A minibinder against a Flavobacteriaceae ECF sigma factor

The starting design is a helical minibinder of 66 residues that lays its second and third helices against a largely helical surface of the target. That target is an RNA polymerase sigma-70 factor of the ECF subfamily from Flavobacteriaceae, or possibly one domain of it. All structures and outcomes here are computed, and none is measured.

Target sequence: MEDLQLVPAIRKGDNSAFKMLFNNNYKKLIGYVRTFTNNQEEAADVVQEAFLSLWENRSLLDTERSPKNYLYKIAYNCYMDRYSKRKKEECFFKELKKEALEEHIFNDPQLLERRLERLTVIINNLPPRCKEILKLNKIQGYTQKTIAEDLDISVKTVEAHIRKAYKKIREGFKDDDLFLMVIIKILKL

Starting binder sequence: MEMSVDKMEKIFEELGEKLKESGDEFFEFIFRHIRKLFKKYKETGDEELLREARRRLAAFIEIYDN

This is the structural model for those sequences.
């Protein structure tokens, strides 16, 4: 059965029609996403997101248009959002490295790389909400107001989590005041 | 009303048994990836993974029950 013919039933929440849409498209959609990424697990995650997002928004499907283009658009946007988040994180560490090198105190590239790895470990080991809020605000660039709205908490709570994250980072670099000063400068703390 | 972590664990256990009996590749594909996200949350404490797993599990249940 052609994908367009499935749309009325999918809009009504018919899981057999949705299952047929999945069977008609999932291998091709995996192939499409694999043109962007060599990570098979990432491709599977993106494809699943695309199908579930279509399901969640099924009442918005146009009965006169094939859902295929919408499905591919969701998958592309999902991948691009993940890619953008990774690039901003990479950019953050590149800027931190650049600033450390400009201070002339950090002349050993291998030692600097170990410092950057240590920071990555400290951030990844932060309490879960602190890690999330720190990354959203300081790496991804969202305002504290936007974060508060998105997470359904107060701005004061967002500030408290950032302060906790900073405290953990400071504790993790007690023996390296100079690199800590670079971190503080880049994070604008 | 969001599903609790305890409720999610019960759902994964119960549906896991039902899906093995059905042999349905569609539901097994979706369920497997949701369970992987939840397991990774349990290993890392990453709240983004929990929110994503919760959202996907809610959608999965809606699809499975229809």
């Amino acid at each position: 059965m052609e994908d367009l013919q499935l749309v009325p039933a999918i809009r009504k929440g018919d899981n057999s029609a949705f299952k047929m849409l999945f069977n008609n498209n999932y291998k091709k959609l995996i192939g499409y996403v694999r043109t962007f990424t060599n990570n098979q697990e990432e491709a599977a995650d993106v494809v699943q997101e695309a199908f579930l997002s279509l399901w969640e928004n099924r009442s918005l499907l146009d009965t006169e248009r094939s859902p295929k283009n919408y499905l591919y658009k969701i998958a592309y946007n999902c991948y691009m959002d993940r890619y953008s988040k990774r690039k901003k994180e990479e950019c953050f560490f590149k800027e931190l490295k650049k600033e450390a090198l400009e201070e002339h105190i950090f002349n050993d590239p291998q030692l600097l790389e170990r410092r950057l790895e240590r920071l990555t470990v400290i951030i990844n080991n932060l309490p879960p909400r602190c890690k999330e809020i720190l990354k959203l605000n300081k790496i991804q660039g969202y305002t504290q107001k936007t974060i508060a709205e998105d997470l359904d908490i107060s701005v004061k709570t967002v500030e408290a989590h950032i302060r906790k994250a900073y405290k953990k980072i400071r504790e993790g670099f007690k023996d390296d005041d100079l690199f800590l000063m670079v971190i503080i400068k880049i994070l604008k703390l | 009303m969001e599903m609790s972590v305890d409720k999610m664990e019960k759902i994964f256990e119960e549906l896991g048994e039902k899906l093995k009996e059905s042999g349905d590749e569609f539901f097994e594909f979706i369920f497997r990836h949701i369970r992987k996200l939840f397991k990774k949350y349990k290993e890392t404490g990453d709240e983004e993974l929990l929110r994503e797993a919760r959202r996907r599990l809610a959608a999965f249940i809606e699809i499975y029950d229809n």

From the binder's second helix, F26 rests on the target's F18, K19 and F22, while F29, I30 and H33 carry the contact along toward target A44 and Q48. On the third helix, R55 and R56 form salt bridges with an acidic stretch of the target made of D45, E49 and E56. Near the binder's C terminus, E62 and I63 meet target W55. Each trial mutates the current lead, the best design so far, and is compared with it.

The first trial changes A to I at position 59, where the alanine on the third helix touches target E56. Predicted affinity increases, and this variant becomes the current lead. The isoleucine keeps that contact and also reaches target L52 and W55. A larger, branched side chain probably covers nonpolar surface that a methyl group leaves open.

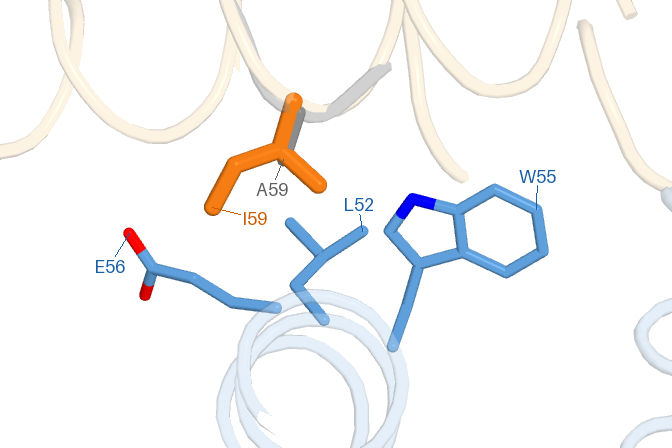
A to I at position 59, with the old side chain in gray, the new one in orange and target L52, W55 and E56 in blue. Here and below, any dashes link polar atoms that lie close in one sampled model; the text counts only contacts that most of the models share.

Trial 2 changes N to S at position 66, the binder's last residue, which hydrogen bonds to the backbone of target G13. Predicted affinity holds about steady, so the asparagine stays. The serine lies against target W55 and makes a backbone hydrogen bond to target N15, apparently an even exchange.

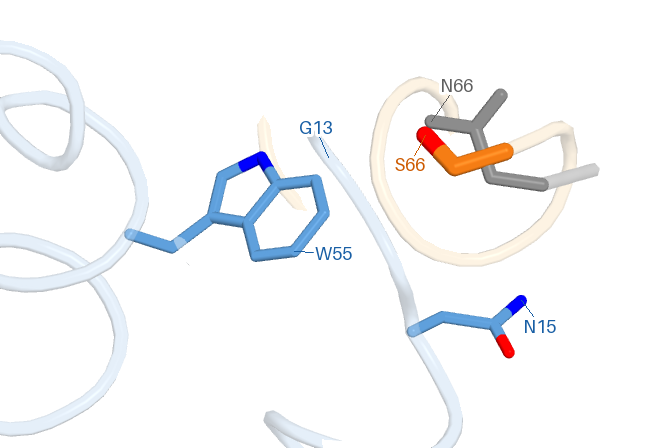
N to S at position 66, with target G13, N15 and W55.

Trial 3 combines F to Q at position 29 with E to D at position 62. In the current lead, F29 contacts target F22, Y26 and Q48, while E62 lies against target W55, hydrogen bonds to it and forms a salt bridge with target R58. Predicted affinity increases, and both mutations are carried forward.

Q29 stays against target F22 and Y26 and adds a hydrogen bond to the tyrosine, whose hydroxyl makes a natural partner for an amide. The shorter D62 keeps the hydrogen bond and salt bridge but gives up the packing. Elsewhere, binder N66 settles onto target W55 as I59 leaves it, and binder I30 loses touch with target L52. Binder R51 also no longer sits near the like charge of target R129. The new bond to Y26 may help, but neither mutation is tested alone.

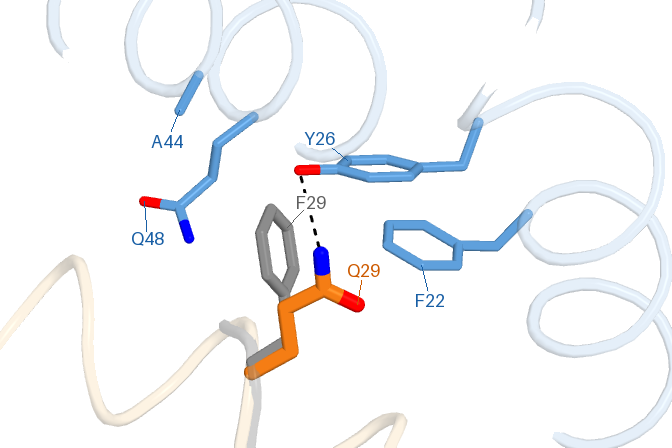
F to Q at position 29, with target F22, Y26, A44 and Q48.

Trial 4 makes I to M at position 30 and E to R at position 52. I30 touches target F22 and has a backbone hydrogen bond to target Q48, and E52 sits near the like charge of target E49. There is little change in predicted affinity, and neither mutation is kept. M30 adds contact with target L52, and R52 pairs with target D45 but approaches the positive target R82. Binder Q29 loses target F22 and binder E48 loses its salt bridge to target K85, so gains and losses may cancel.

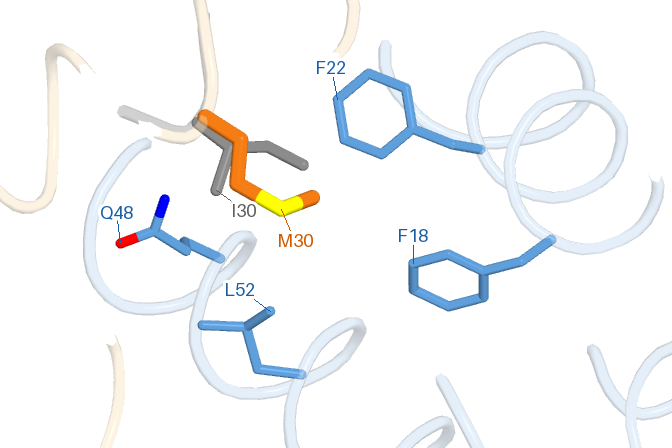
I to M at position 30, with target F18, F22, Q48 and L52.

In trial 5, E to F at position 47 comes with D to Y at position 62. E47 rests on target P128, and D62 bonds to target W55 and R58. Predicted affinity decreases sharply, and the pair is dropped. The binder can no longer be placed reliably, so there are no new contacts to read. Tyrosine cannot make the salt bridge to R58, and either ring might crowd its site, but the two effects cannot be separated.

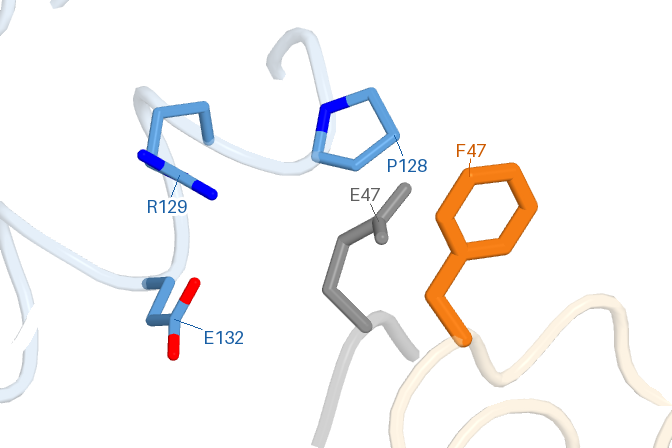
E to F at position 47, with target P128, R129 and E132.

Trial 6 changes I to H at position 34, on the second helix, where the isoleucine only grazes target Q48. Predicted affinity decreases, and I34 stays. The histidine brushes target Q48 and L52, and binder F27 gains contact with target K19, but binder I30 and R56 both lose their hydrogen bonds to Q48. A polar ring here may disturb how its neighbours meet that glutamine.

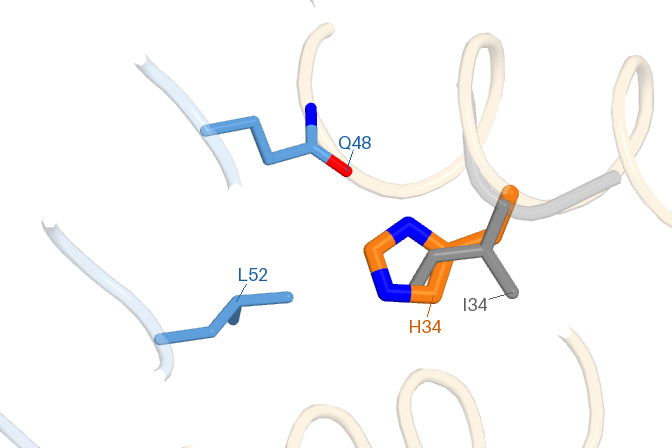
I to H at position 34, with target Q48 and L52.

Trial 7 pairs E to R at position 52 with R to Q at position 56. E52 lies near target E49. R56 forms salt bridges with target D45 and E49, hydrogen bonds to target Q48 and leans on target E49 and L52. Predicted affinity is essentially unchanged, and the current lead stands. Q56 loses the salt bridges but hydrogen bonds to Q48 and E49 and still touches L52, while R52 sits near target R82. A neutral polar side chain seems able to serve at 56, at least with an arginine at 52.

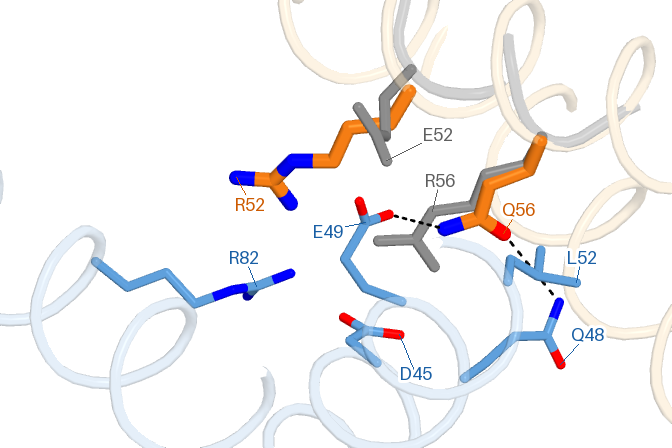
R to Q at position 56 and E to R at position 52, with target D45, Q48, E49, L52 and R82.

Trial 8 brings F to Y at position 26 and I to R at position 63. F26 covers target F18, K19 and F22, and I63 sits against target F18 and W55, with a backbone hydrogen bond to target N15. The result is a large decrease in predicted affinity, and both mutations are discarded. No dependable binding arrangement emerges. Each mutation brings polarity to the aromatic surface around F18, and burying a charge or an unpaired hydroxyl could be costly, though either might be responsible.

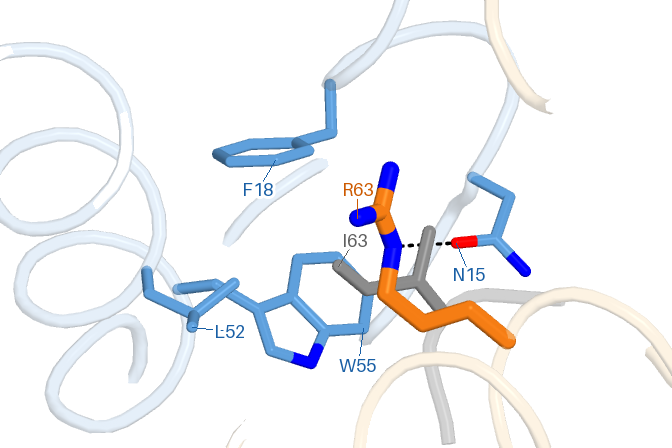
I to R at position 63, with target N15, F18, L52 and W55.

Trial 9 changes H to L at position 33. The histidine lies over target A44, D45 and Q48 and hydrogen bonds to D45. Predicted affinity hardly moves, so H33 is retained. Leucine keeps the contacts with A44 and Q48 and loses D45, which suggests that the hydrogen bond is dispensable as long as the space is filled.

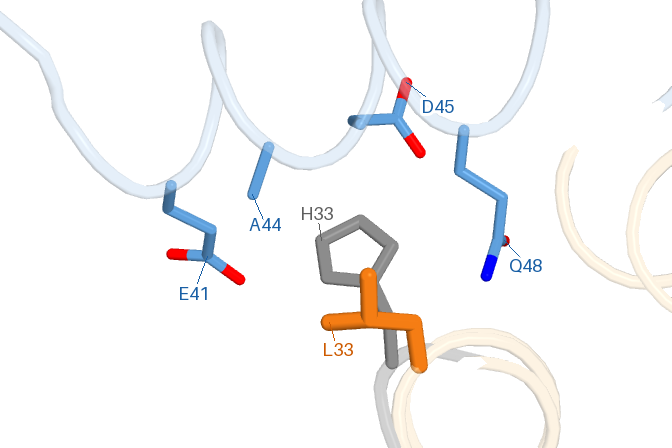
H to L at position 33, with target E41, A44, D45 and Q48.

Trial 10 makes N to A at position 66, where the asparagine now rests on target W55. Predicted affinity stays level, and the mutation is not adopted. Alanine touches target W55 and N15 and makes a backbone hydrogen bond to N15. As with serine, the terminus seems to manage without the amide.

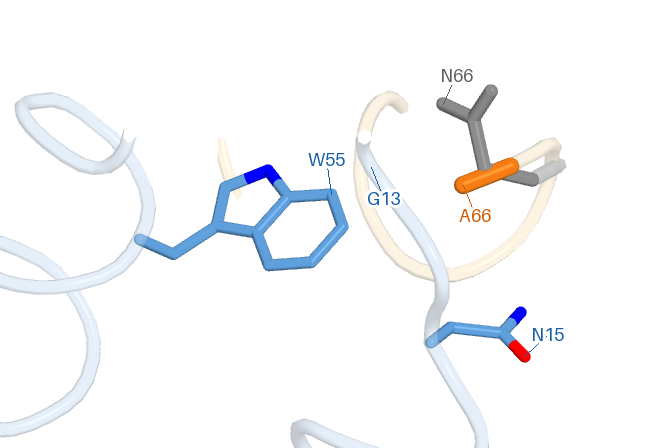
N to A at position 66, with target G13, N15 and W55.

Trial 11 changes E to A at position 43, a second-helix residue with no lasting target contact. This leaves predicted affinity about where it was, and E43 stays. The alanine also makes no steady contact, and although binder I59 regains target W55, that brings no evident benefit.

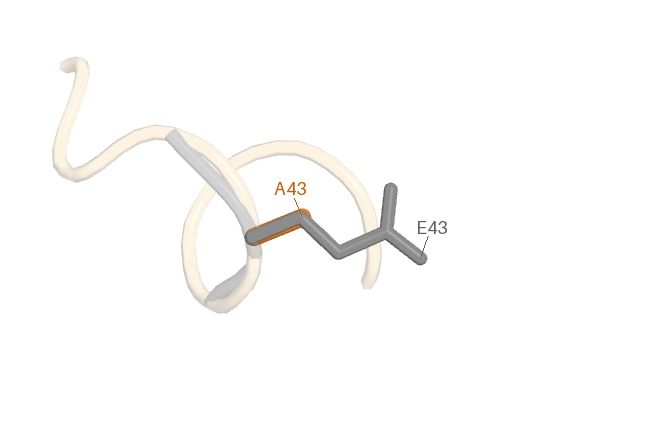
E to A at position 43, with no target residue close enough to draw.

Trial 12 combines F to M at position 26 with I to L at position 59. F26 contacts target F18, K19 and F22, and I59 contacts target L52 and E56. Predicted affinity is much the same, and the current lead is kept. Each replacement touches the same residues as its predecessor, so these sites appear to need nonpolar bulk more than one exact shape.

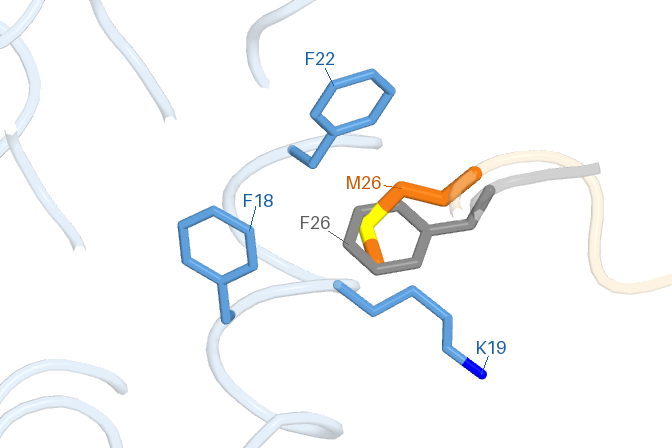
F to M at position 26, with target F18, K19 and F22.

Trial 13 joins I to M at position 30 with N to A at position 66. I30 meets target F22 and Q48, and N66 meets target W55. Predicted affinity shows no clear shift, and neither is taken forward. M30 again reaches target L52, and A66 again picks up target N15. The added contacts may be too light to matter.

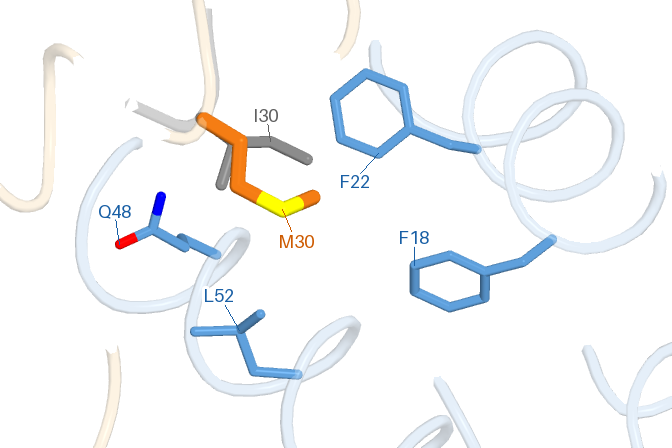
I to M at position 30, with target F18, F22, Q48 and L52.

Trial 14 makes R to M at position 56 and I to E at position 59. R56 engages target D45, Q48, E49 and L52, and I59 lies on target L52 and E56. Predicted affinity decreases steeply, so the pair is rejected. The binder's position becomes uncertain. Methionine lacks the polar groups that both arginine and glutamine offer at 56, and glutamate at 59 would put a negative charge beside target E56 and the nonpolar L52. Either or both could account for the loss.

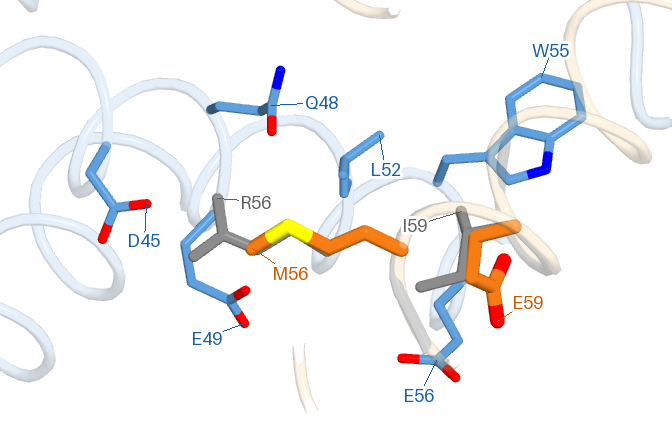
R to M at position 56 and I to E at position 59, laid onto the earlier design's pose, with target D45, Q48, E49, L52, W55 and E56.

In trial 15, F to Y at position 27 accompanies K to G at position 36. F27 just brushes target N15, and K36 is similarly marginal to target E41. No real change in predicted affinity follows, and both are left behind. Y27 hydrogen bonds to N15, while G36 has no steady contact. A bond at the rim may be worth little, or glycine's poor helix propensity may offset it.

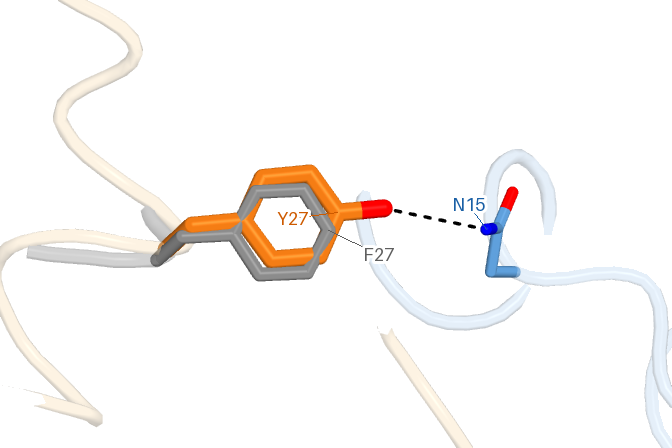
F to Y at position 27, with target N15.

Trial 16 makes E to R at position 52 on its own, replacing the glutamate near target E49. Predicted affinity remains about the same, and E52 stays. The arginine forms a salt bridge with target D45, and binder R55 and R56 gain hydrogen bonds to target S53 and the backbone of D45. However, R52 lies near target R82, and binder E48 loses target K85. With both charges nearby on the target, reversing the sign probably trades one repulsion for another.

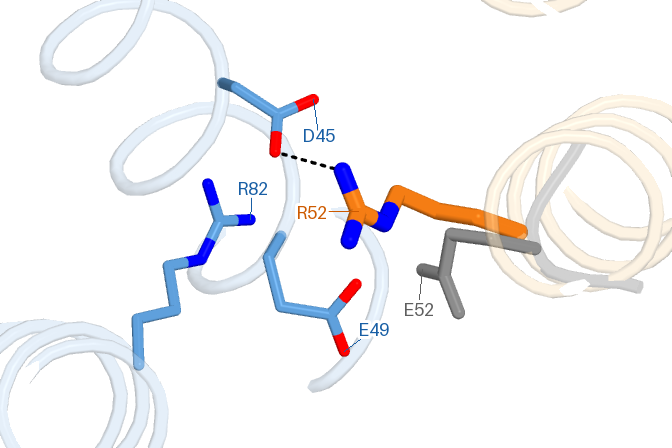
E to R at position 52, with target D45, E49 and R82.

Trial 17 changes E to I at position 28, where the glutamate has no consistent target partner. Predicted affinity is effectively flat, and the glutamate is kept. The isoleucine finds no partner either, as expected for a position outside the interface.

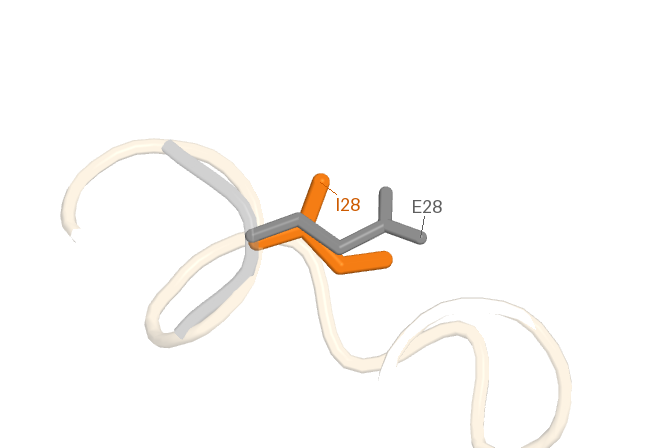
E to I at position 28, with no target residue close enough to draw.

Trial 18 changes L to M at position 37, where the leucine skims target D45. Predicted affinity is little altered, and the current lead remains. Methionine makes the same glancing contact, and a nonpolar side chain probably has little to offer that carboxylate.

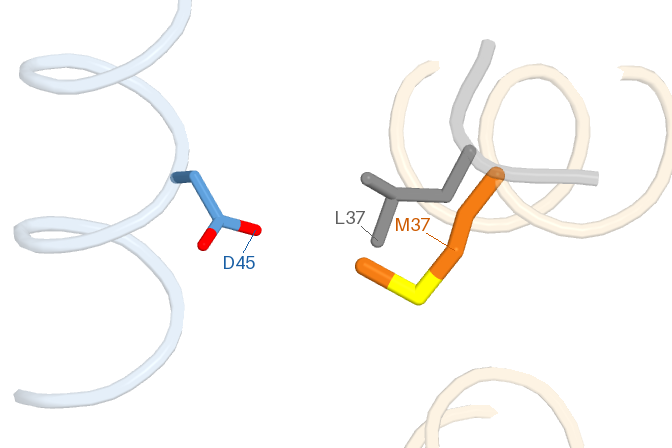
L to M at position 37, with target D45.

The best design overall is the one from trial 3, carrying A to I at position 59, F to Q at position 29 and E to D at position 62. Its interface is modelled with confidence, and its predicted affinity is far higher than that of the starting design.

Final binder sequence: MEMSVDKMEKIFEELGEKLKESGDEFFEQIFRHIRKLFKKYKETGDEELLREARRRLAIFIDIYDN

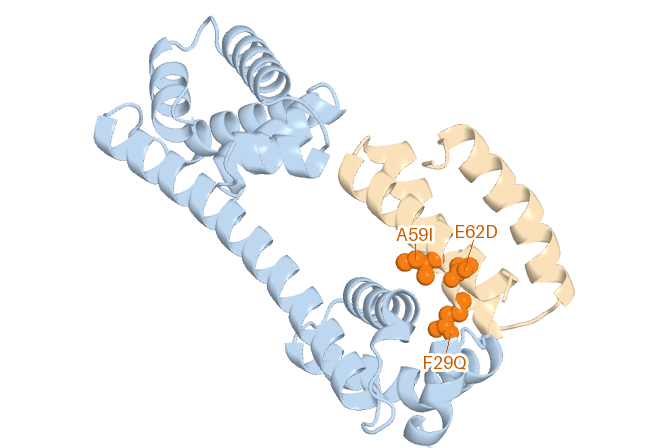
The whole final complex, with the target in pale blue, the binder in pale orange and the side chains that differ from the start as orange spheres.

Against this target, the predictions favor nonpolar side chains at binder positions 26, 30, 59 and 63, covering the target's F18, F22, L52 and W55. The clearest single lesson is position 59, where isoleucine improves on alanine and leucine appears to serve too. Methionine is tolerated at 26 and 30, and leucine at 33.

Around that surface, the favored design uses polar partners: Q29 for target Y26, D62 for target W55 and R58, and R55 and R56 for the acidic D45, E49 and E56, with R56 also bonding to target Q48. Glutamine can stand in at 56, at least alongside R52. The design also keeps binder D24, E48 and R51 paired with target K19, K85 and E132, though these are never mutated. The changes tried at binder positions 27, 28, 36, 37, 43, 52 and 66 make little difference.

The predictions argue against histidine at 34, where even a marginal residue seems able to upset the bonds to target Q48. They also argue strongly against three binder pairs whose members are never tested alone: F47 with Y62, Y26 with R63, and M56 with E59. The cautious reading is to keep charge off the nonpolar contacts at 59 and 63 and to preserve polar partners at 56 and 62.